# Fitting a helical minibinder to a DUF4440 protein

The site on this DUF4440 domain-containing protein from Mucilaginibacter poses a problem of mixed chemistry. Its strands and loops present aromatic and aliphatic side chains alongside charged ones, so a partner has to cover nonpolar surface while leaving polar groups access to water or to a substitute for it. The partner here is an 88-residue helical minibinder. All structures and binding outcomes below are computed predictions, and none comes from an assay.

Target sequence: MTMPRLFLRIFFSVMFALAGSFSAKAQSAVFRPKDAALFKTIAHMDSVMFDAFNNRNLDVMKGLFTADVEFYNDGKGLTGYDGTMAGFKGIFENKQAADLRRDLLPESLEVYPMPGFGAIEMGTHRFTHTENGKPVIGVMKFIHVWQLKNGQWKVSRVVSVGH

Starting binder sequence: MTEKEKKVLEAAKQLGEDLDKLKAQVERMEKIEGLSEEAKSVTRIAKLVYQVRAKAFERGEVDLDPSLAAINAMLGLIKSLEEQEAKQ

Predicted complex (target, then binder):
């Protein structure tokens, strides 16, 4: 069970160096979408994906990515579709990662149309899990590039980084 | 020329300039030897954003505000990443 544990440890160690969360009281530039319907749609798709992650539903995860997805995060580097699904399967089967959870910071969500293609989703999300009885929190910025094909939204590009 | 037409022309000019900046930034990142895999991945996303928005701009895409917002968000992100790469 070394790859999922190593993935989780590398994944979180980058974020502790930054330890920072934005101060909610200092200045918050609230994103105000011009396309409220697109914003609601992409926010919903984000919740579908990470409800599947949080509930270990690999079948739903498999349907949410394009065959040519490029998935990057700090812990694993770049993977394609098969490597990405293998990574999720490894996490989902790892008893030491059973409480690993992703939560979107909802005030961070930004959605931009990509006419003729889909949409860009940008934001900040938090990964939490327990190590040695103590909570471990990683806060990461992410980009999801959503592609709309044949009436279905699927992710074609992912970046998740601890900055 | 009406004030409305002036605003559209100014927004289109600004979009063209921001697209040029994004293109230049992507090209600069692509030339860096030993670029981290994180930086390569972000650069490929920025290139996709540029290509889609440039094609829409050439077609006369009329919703200029979302185009500017998307370009500016990507410019900010990739600039921050470029600065992090320079410190390594």
């Amino acid at each position: 069970m070394t790859m999922p544990r190593l993935f989780l440890r590398i994944f979180f160690s980058v974020m502790f160096a930054l330890a920072g969360s934005f101060s909610a009281k200092a200045q918050s530039a609230v994103f105000r979408p011009k396309d409220a319907a697109l914003f609601k749609t992409i926010a919903h798709m984000d919740s579908v994906m990470f409800d599947a992650f949080n509930n270990r539903n690999l079948d739903v995860m498999k349907g949410l990515f394009t065959a040519d997805v490029e998935f990057y995060n700090d812990g694993k580097g770049l993977t394609g579709y098969d490597g990405t699904m293998a990574g999720f399967k490894g996490i989902f089967e790892n008893k030491q990662a059973a409480d690993l959870r992703r939560d979107l910071l909802p005030e961070s969500l930004e959605v931009y149309p990509m006419p003729g293609f889909g949409a860009i989703e940008m934001g900040t999300h938090r990964f939490t899990h327990t190590e040695n009885g103590k909570p471990v929190i990683g806060v990461m910025k992410f980009i999801h590039v959503w592609q709309l094909k044949n009436g279905q939204w699927k992710v074609s590009r992912v970046v998740s980084v601890g900055h | 020329m009406t004030e409305k037409e002036k605003k559209v022309l100014e927004a289109a000019k600004q979009l063209g300039e921001d697209l040029d900046k994004l293109k230049a930034q992507v090209e600069r990142m692509e030339k860096i030897e030993g670029l981290s895999e994180e930086a390569k991945s972000v650069t490929r996303i920025a290139k996709l954003v540029y290509q889609v928005r440039a094609k829409a701009f050439e077609r006369g895409e009329v919703d200029l505000d979302p185009s500017l917002a998307a370009i500016n968000a990507m410019l900010g992100l990739i600039k921050s990443l470029e600065e992090q790469e320079a410190k390594q």

Each mutant is made from, and compared with, the best design so far, called the reference. Mutations always refer to the binder. The first reference is the starting design, which cannot be placed on the target with confidence.

## S41F+L77I

With S41F+L77I, the binder's predicted hold on the target loosens. A small hydroxyl side chain in helix 2 becomes an aromatic ring, and a leucine in helix 3 becomes its β-branched isomer. Neither design has a reliable pose, so contacts cannot explain the loss or assign it to either mutation.

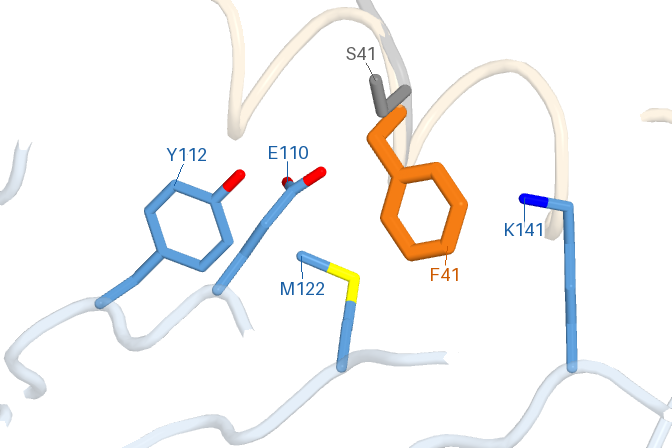
S41F is shown near target E110, Y112, M122 and K141, with the old binder laid onto the new pose, the old side chain gray, the new one orange and target residues blue. Each close-up shows one of several predicted models, with close polar atoms joined by dashes; the text counts only contacts that most of the models share.

## A70V

Against the target, the A70V mutant is predicted to perform better than the reference. The binder now adopts a defined pose, in which V70 on helix 3 rests against target Y112. Valine's extra methyl groups plausibly give the aromatic ring more nonpolar surface to meet. A70V is carried forward.

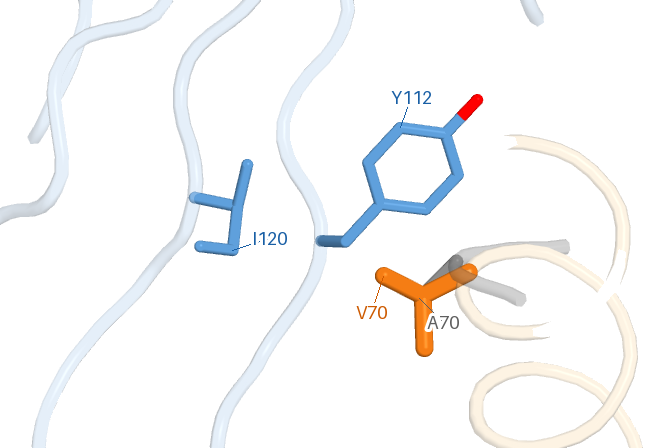
A70V is shown with target Y112 and I120.

## L48I

In terms of predicted binding, L48I is a large step backward. In the reference, L48 on helix 2 lies against target M114 and F117, whereas the mutant has no dependable placement. Isoleucine is about as hydrophobic as leucine but branches closer to the backbone, which suggests that shape matters at this patch.

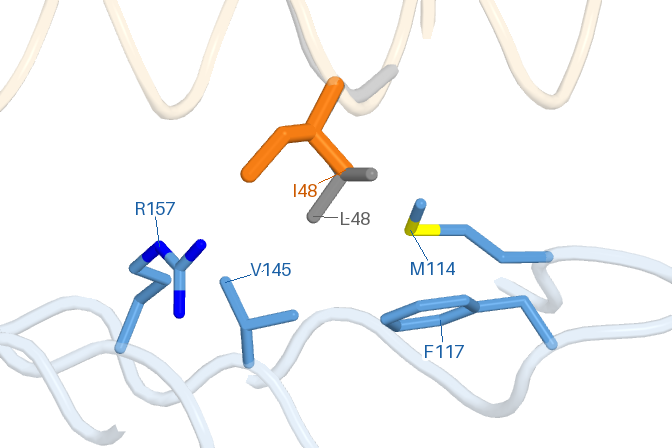
L48I is laid onto the earlier pose beside target M114, F117, V145 and R157.

## Q84H

In the Q84H mutant, the binder's modelled hold is weaker. Q84, near the end of helix 3, only grazes target H163, yet exchanging its flexible amide for an imidazole ring leaves the pose uncertain. So slight a contact does little to explain the result.

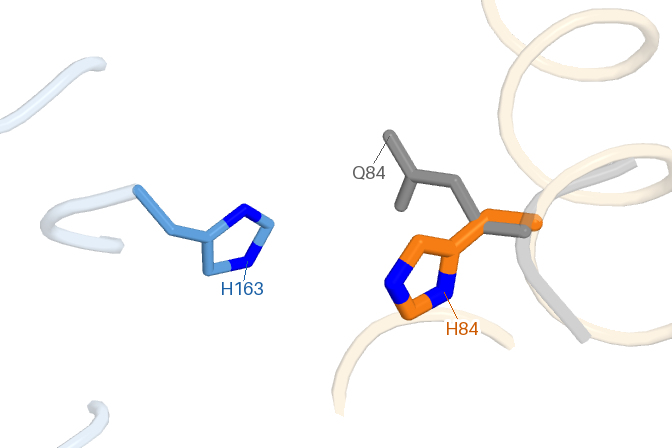
Q84H is laid onto the earlier pose beside target H163.

## E37K+E38N

Predicted affinity decreases following E37K+E38N. In the reference, both helix 2 glutamates lean on target Y72. E38 also meets target V161 and H163 and forms a hydrogen bond to the histidine, although it sits near the like charge of target D74. Asparagine should relieve that repulsion, but paired with the charge reversal at 37 it yields no settled pose. This mutant cannot separate the two effects.

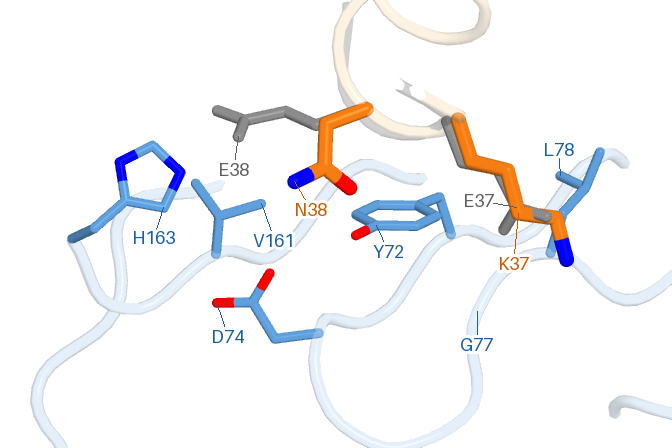
E37K+E38N is laid onto the earlier pose among target Y72, D74, G77, L78, V161 and H163.

## E37K

With E37K alone, the computed hold loosens greatly. The pose that sets E37 against target Y72 gives way to an uncertain one. Lysine also offers methylene groups to a ring, so the reversed charge is a likely cause, although E37 has no salt bridge to lose. This mutation could account for the preceding loss by itself, and E38N need not be harmful.

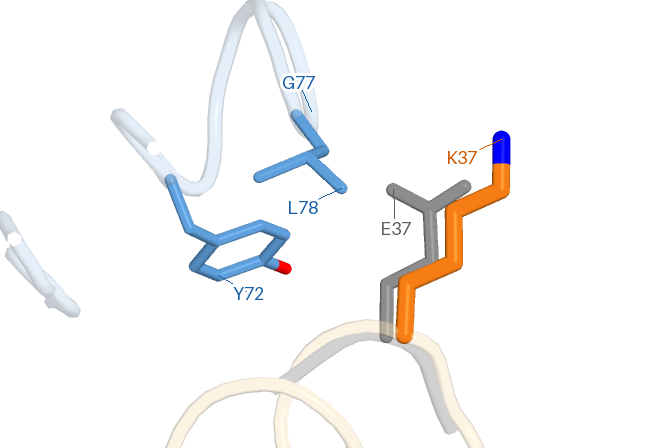
E37K is laid onto the earlier pose beside target Y72, G77 and L78.

## R59V

The R59V mutant is expected to perform worse against the target than the reference. R59 in helix 2 merely brushes target P115, and with valine there the binder is no longer reliably placed. Valine's lower helix propensity may contribute, but the contact itself offers little explanation.

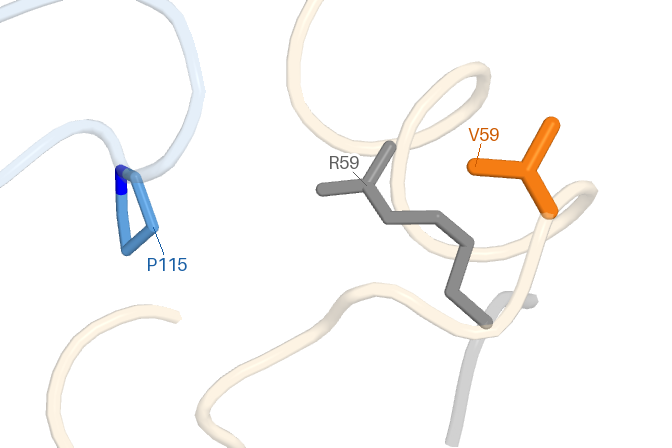
R59V is shown with target P115.

## R53N

In terms of predicted binding, R53N is a large improvement. R53 in helix 2 forms a hydrogen bond to the backbone of target P113 and lies against P115, while the shorter asparagine only skims P115. The pose shifts, bringing binder M74 onto target I120 and breaking the salt bridge between binder D65 and target K34.

One reading is that the long arginine holds the binder in a less favorable seat, so that giving up attractive polar contacts improves the fit as a whole. R53N joins A70V in the reference.

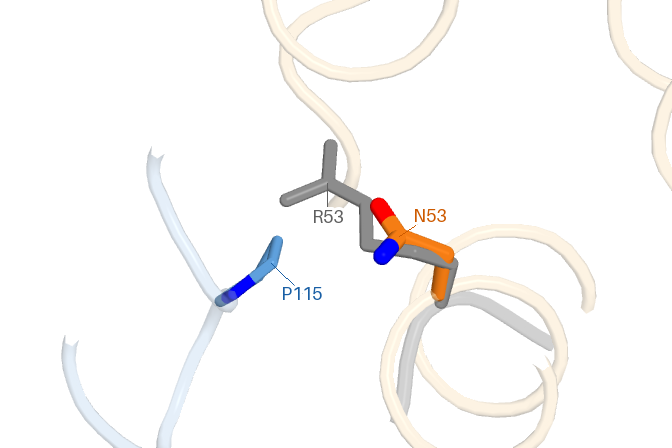
R53N is shown beside target P115, with the old binder laid onto the new pose.

## D20S+N53A

In the D20S+N53A mutant, the predicted hold is much weaker. Position 20 in helix 1 makes no lasting contact with the target as either residue. Alanine at 53 gives up the light touch on target P115, and the pose moves. Alanine may be too small or lack a useful polar group, but an indirect effect of D20S cannot be excluded.

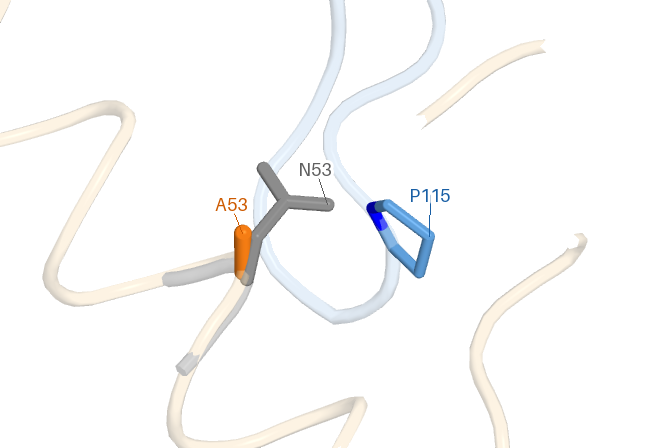
N53A is shown with target P115.

## A46I+V70A

Computed affinity increases following A46I+V70A. Position 46 in helix 2 has no persistent target contact before or after, while the restored A70 keeps target Y112 and also meets P113. The binder resettles, with V42 reaching target I143, V49 reaching target I120, and N53 forming a hydrogen bond to the backbone of target P113.

Isoleucine may adjust how the helices sit together while alanine permits a close approach, but neither mutation can take the credit alone. Since valine is preferred earlier, the best size at 70 may depend on its surroundings. Both mutations are kept.

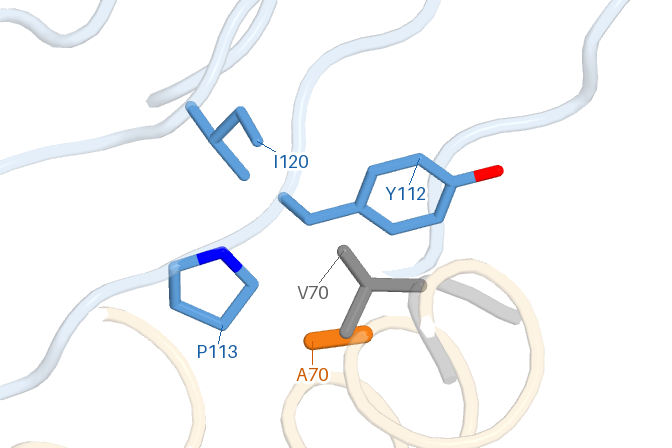
V70A is shown with target Y112, P113 and I120.

## V42A+A56V

With V42A+A56V, both in helix 2, the modelled hold loosens. V42 fits against target I143 and V159, whereas alanine scarcely reaches V159. Position 56 stays on target P115 as either residue. Elsewhere, binder V52 leaves target F117, binder P66 leaves target D35, and N53 loses its hydrogen bond. Lost nonpolar packing at 42 and crowding at 56 are both plausible causes.

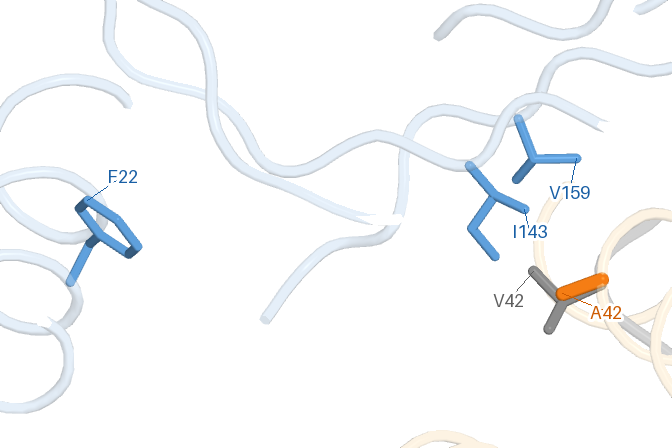
V42A is shown with target F22, I143 and V159.

## E38L

Against the target, the E38L mutant is predicted to fare worse than the reference. Leucine stays in contact with target Y72 and V161 and removes the like charge near D74, but it cannot form the hydrogen bond to H163. As the pose shifts, binder V42 parts from target I143 and V159, and binder I45 from I143.

New contacts appear near the target's N-terminus, with binder Q25 on V14 and binder M29 on F11 and M15, but they evidently do not compensate. The glutamate's hydrogen bond may help align helix 2 enough to outweigh the repulsion.

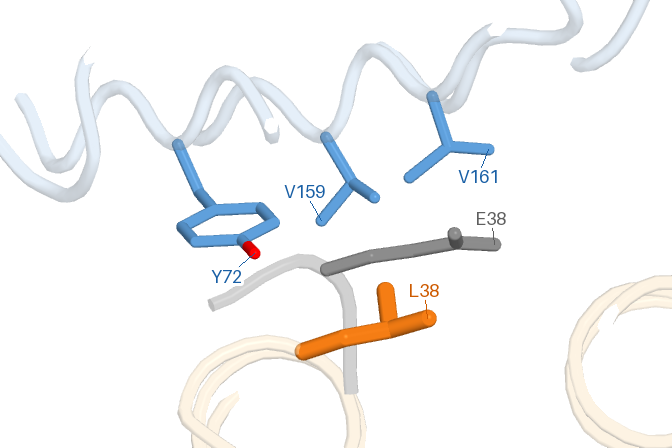
E38L is shown beside target Y72, V159 and V161, with the old binder laid onto the new pose.

## Q84I

For predicted binding, Q84I is a step backward. In the current reference Q84 rests on target H163, while isoleucine finds no steady partner. The shorter, branched side chain probably lacks the reach.

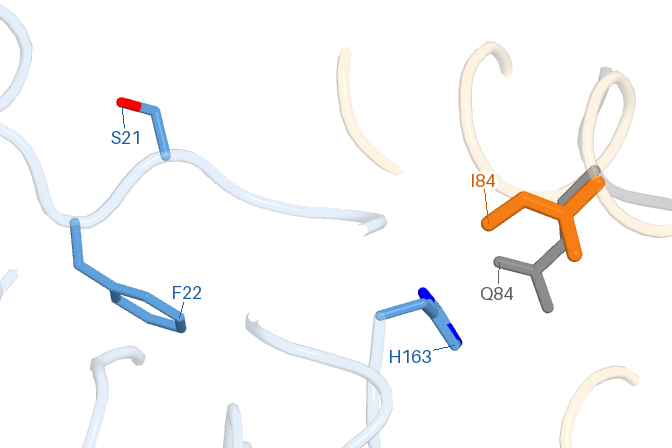
Q84I is shown with target S21, F22 and H163.

## N53T+Q84F

In the N53T+Q84F mutant, the computed hold is essentially unchanged. Threonine loses the hydrogen bond to target P113 and only grazes P115, while phenylalanine preserves the contact with target H163. Binder V62 gains a contact with P115 as binder V52 loses one. The mutations may each be neutral or may offset one another, and neither is kept.

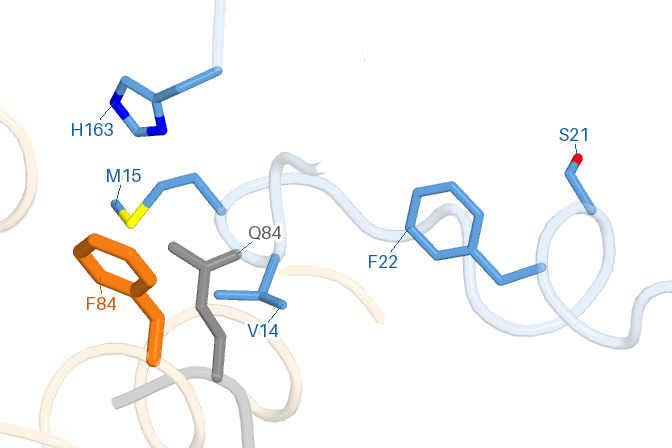
Q84F is shown with target V14, M15, S21, F22 and H163.

## N53Q+A70I

Expected affinity decreases following N53Q+A70I. Glutamine retains the hydrogen bond to target P113 but leaves P115, and isoleucine keeps target Y112 while trading P113 for I120. Binder V49 loses target I120, and binder P66 loses target D35. Added bulk at either position may displace neighboring contacts, and keeping the hydrogen bond is not enough to prevent the loss.

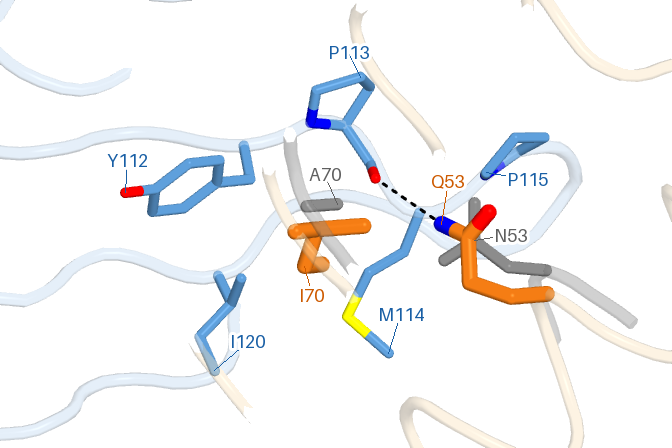
N53Q+A70I is shown with target Y112, P113, M114, P115 and I120.

## The resulting design

The best design overall is A46I+R53N, with position 70 back at its original alanine. It is predicted to bind far better than the start, through a confidently modelled interface.

Final binder sequence: MTEKEKKVLEAAKQLGEDLDKLKAQVERMEKIEGLSEEAKSVTRIIKLVYQVNAKAFERGEVDLDPSLAAINAMLGLIKSLEEQEAKQ

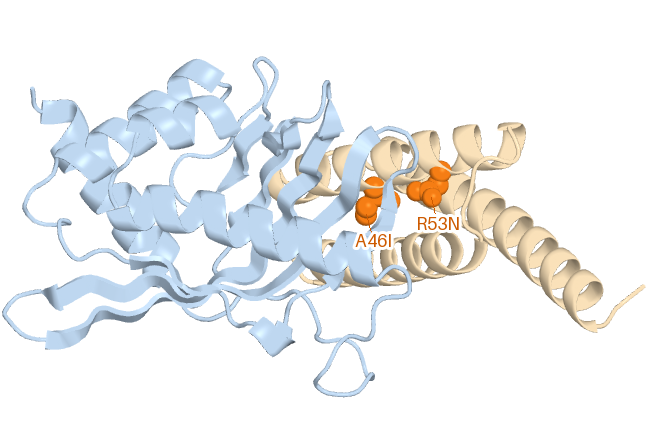
The final complex is shown with the target pale blue, the binder pale orange and the side chains that differ from the start as orange spheres.

## What this target asks of a binder

The predictions favor an aliphatic face on helix 2 laid across the target's strands. Binder V42 and I45 together cover target I143, V145, R157 and V159, while binder L48, V49, V52 and A56 cover target M114, P115, F117 and I120. Leucine is strongly preferred to isoleucine at 48. On helix 3, alanines 69, 70 and 73 lie against target Y112, P66 meets target K34, D35 and P113, and M74 reaches target I120 and M122. Alanine at 70 is favored in company with I46, which itself makes no steady target contact.

Polar side chains complete the modelled interface: binder E37 and S41 on target Y72, E38 hydrogen-bonded to target H163, and R44 in a salt bridge with target E70. Position 53 appears to suit a compact polar residue, and position 84 one that reaches H163. Asparagine and glutamine fill those roles, with threonine and phenylalanine tolerated as a pair.

The predictions disfavor lysine at 37, leucine at 38, arginine at 53, valine at 59, and histidine or isoleucine at 84. Alanine at 42 or 53 and added bulk at 41 or 56 also warrant caution, as does N53Q+A70I, although that evidence comes only from paired mutations.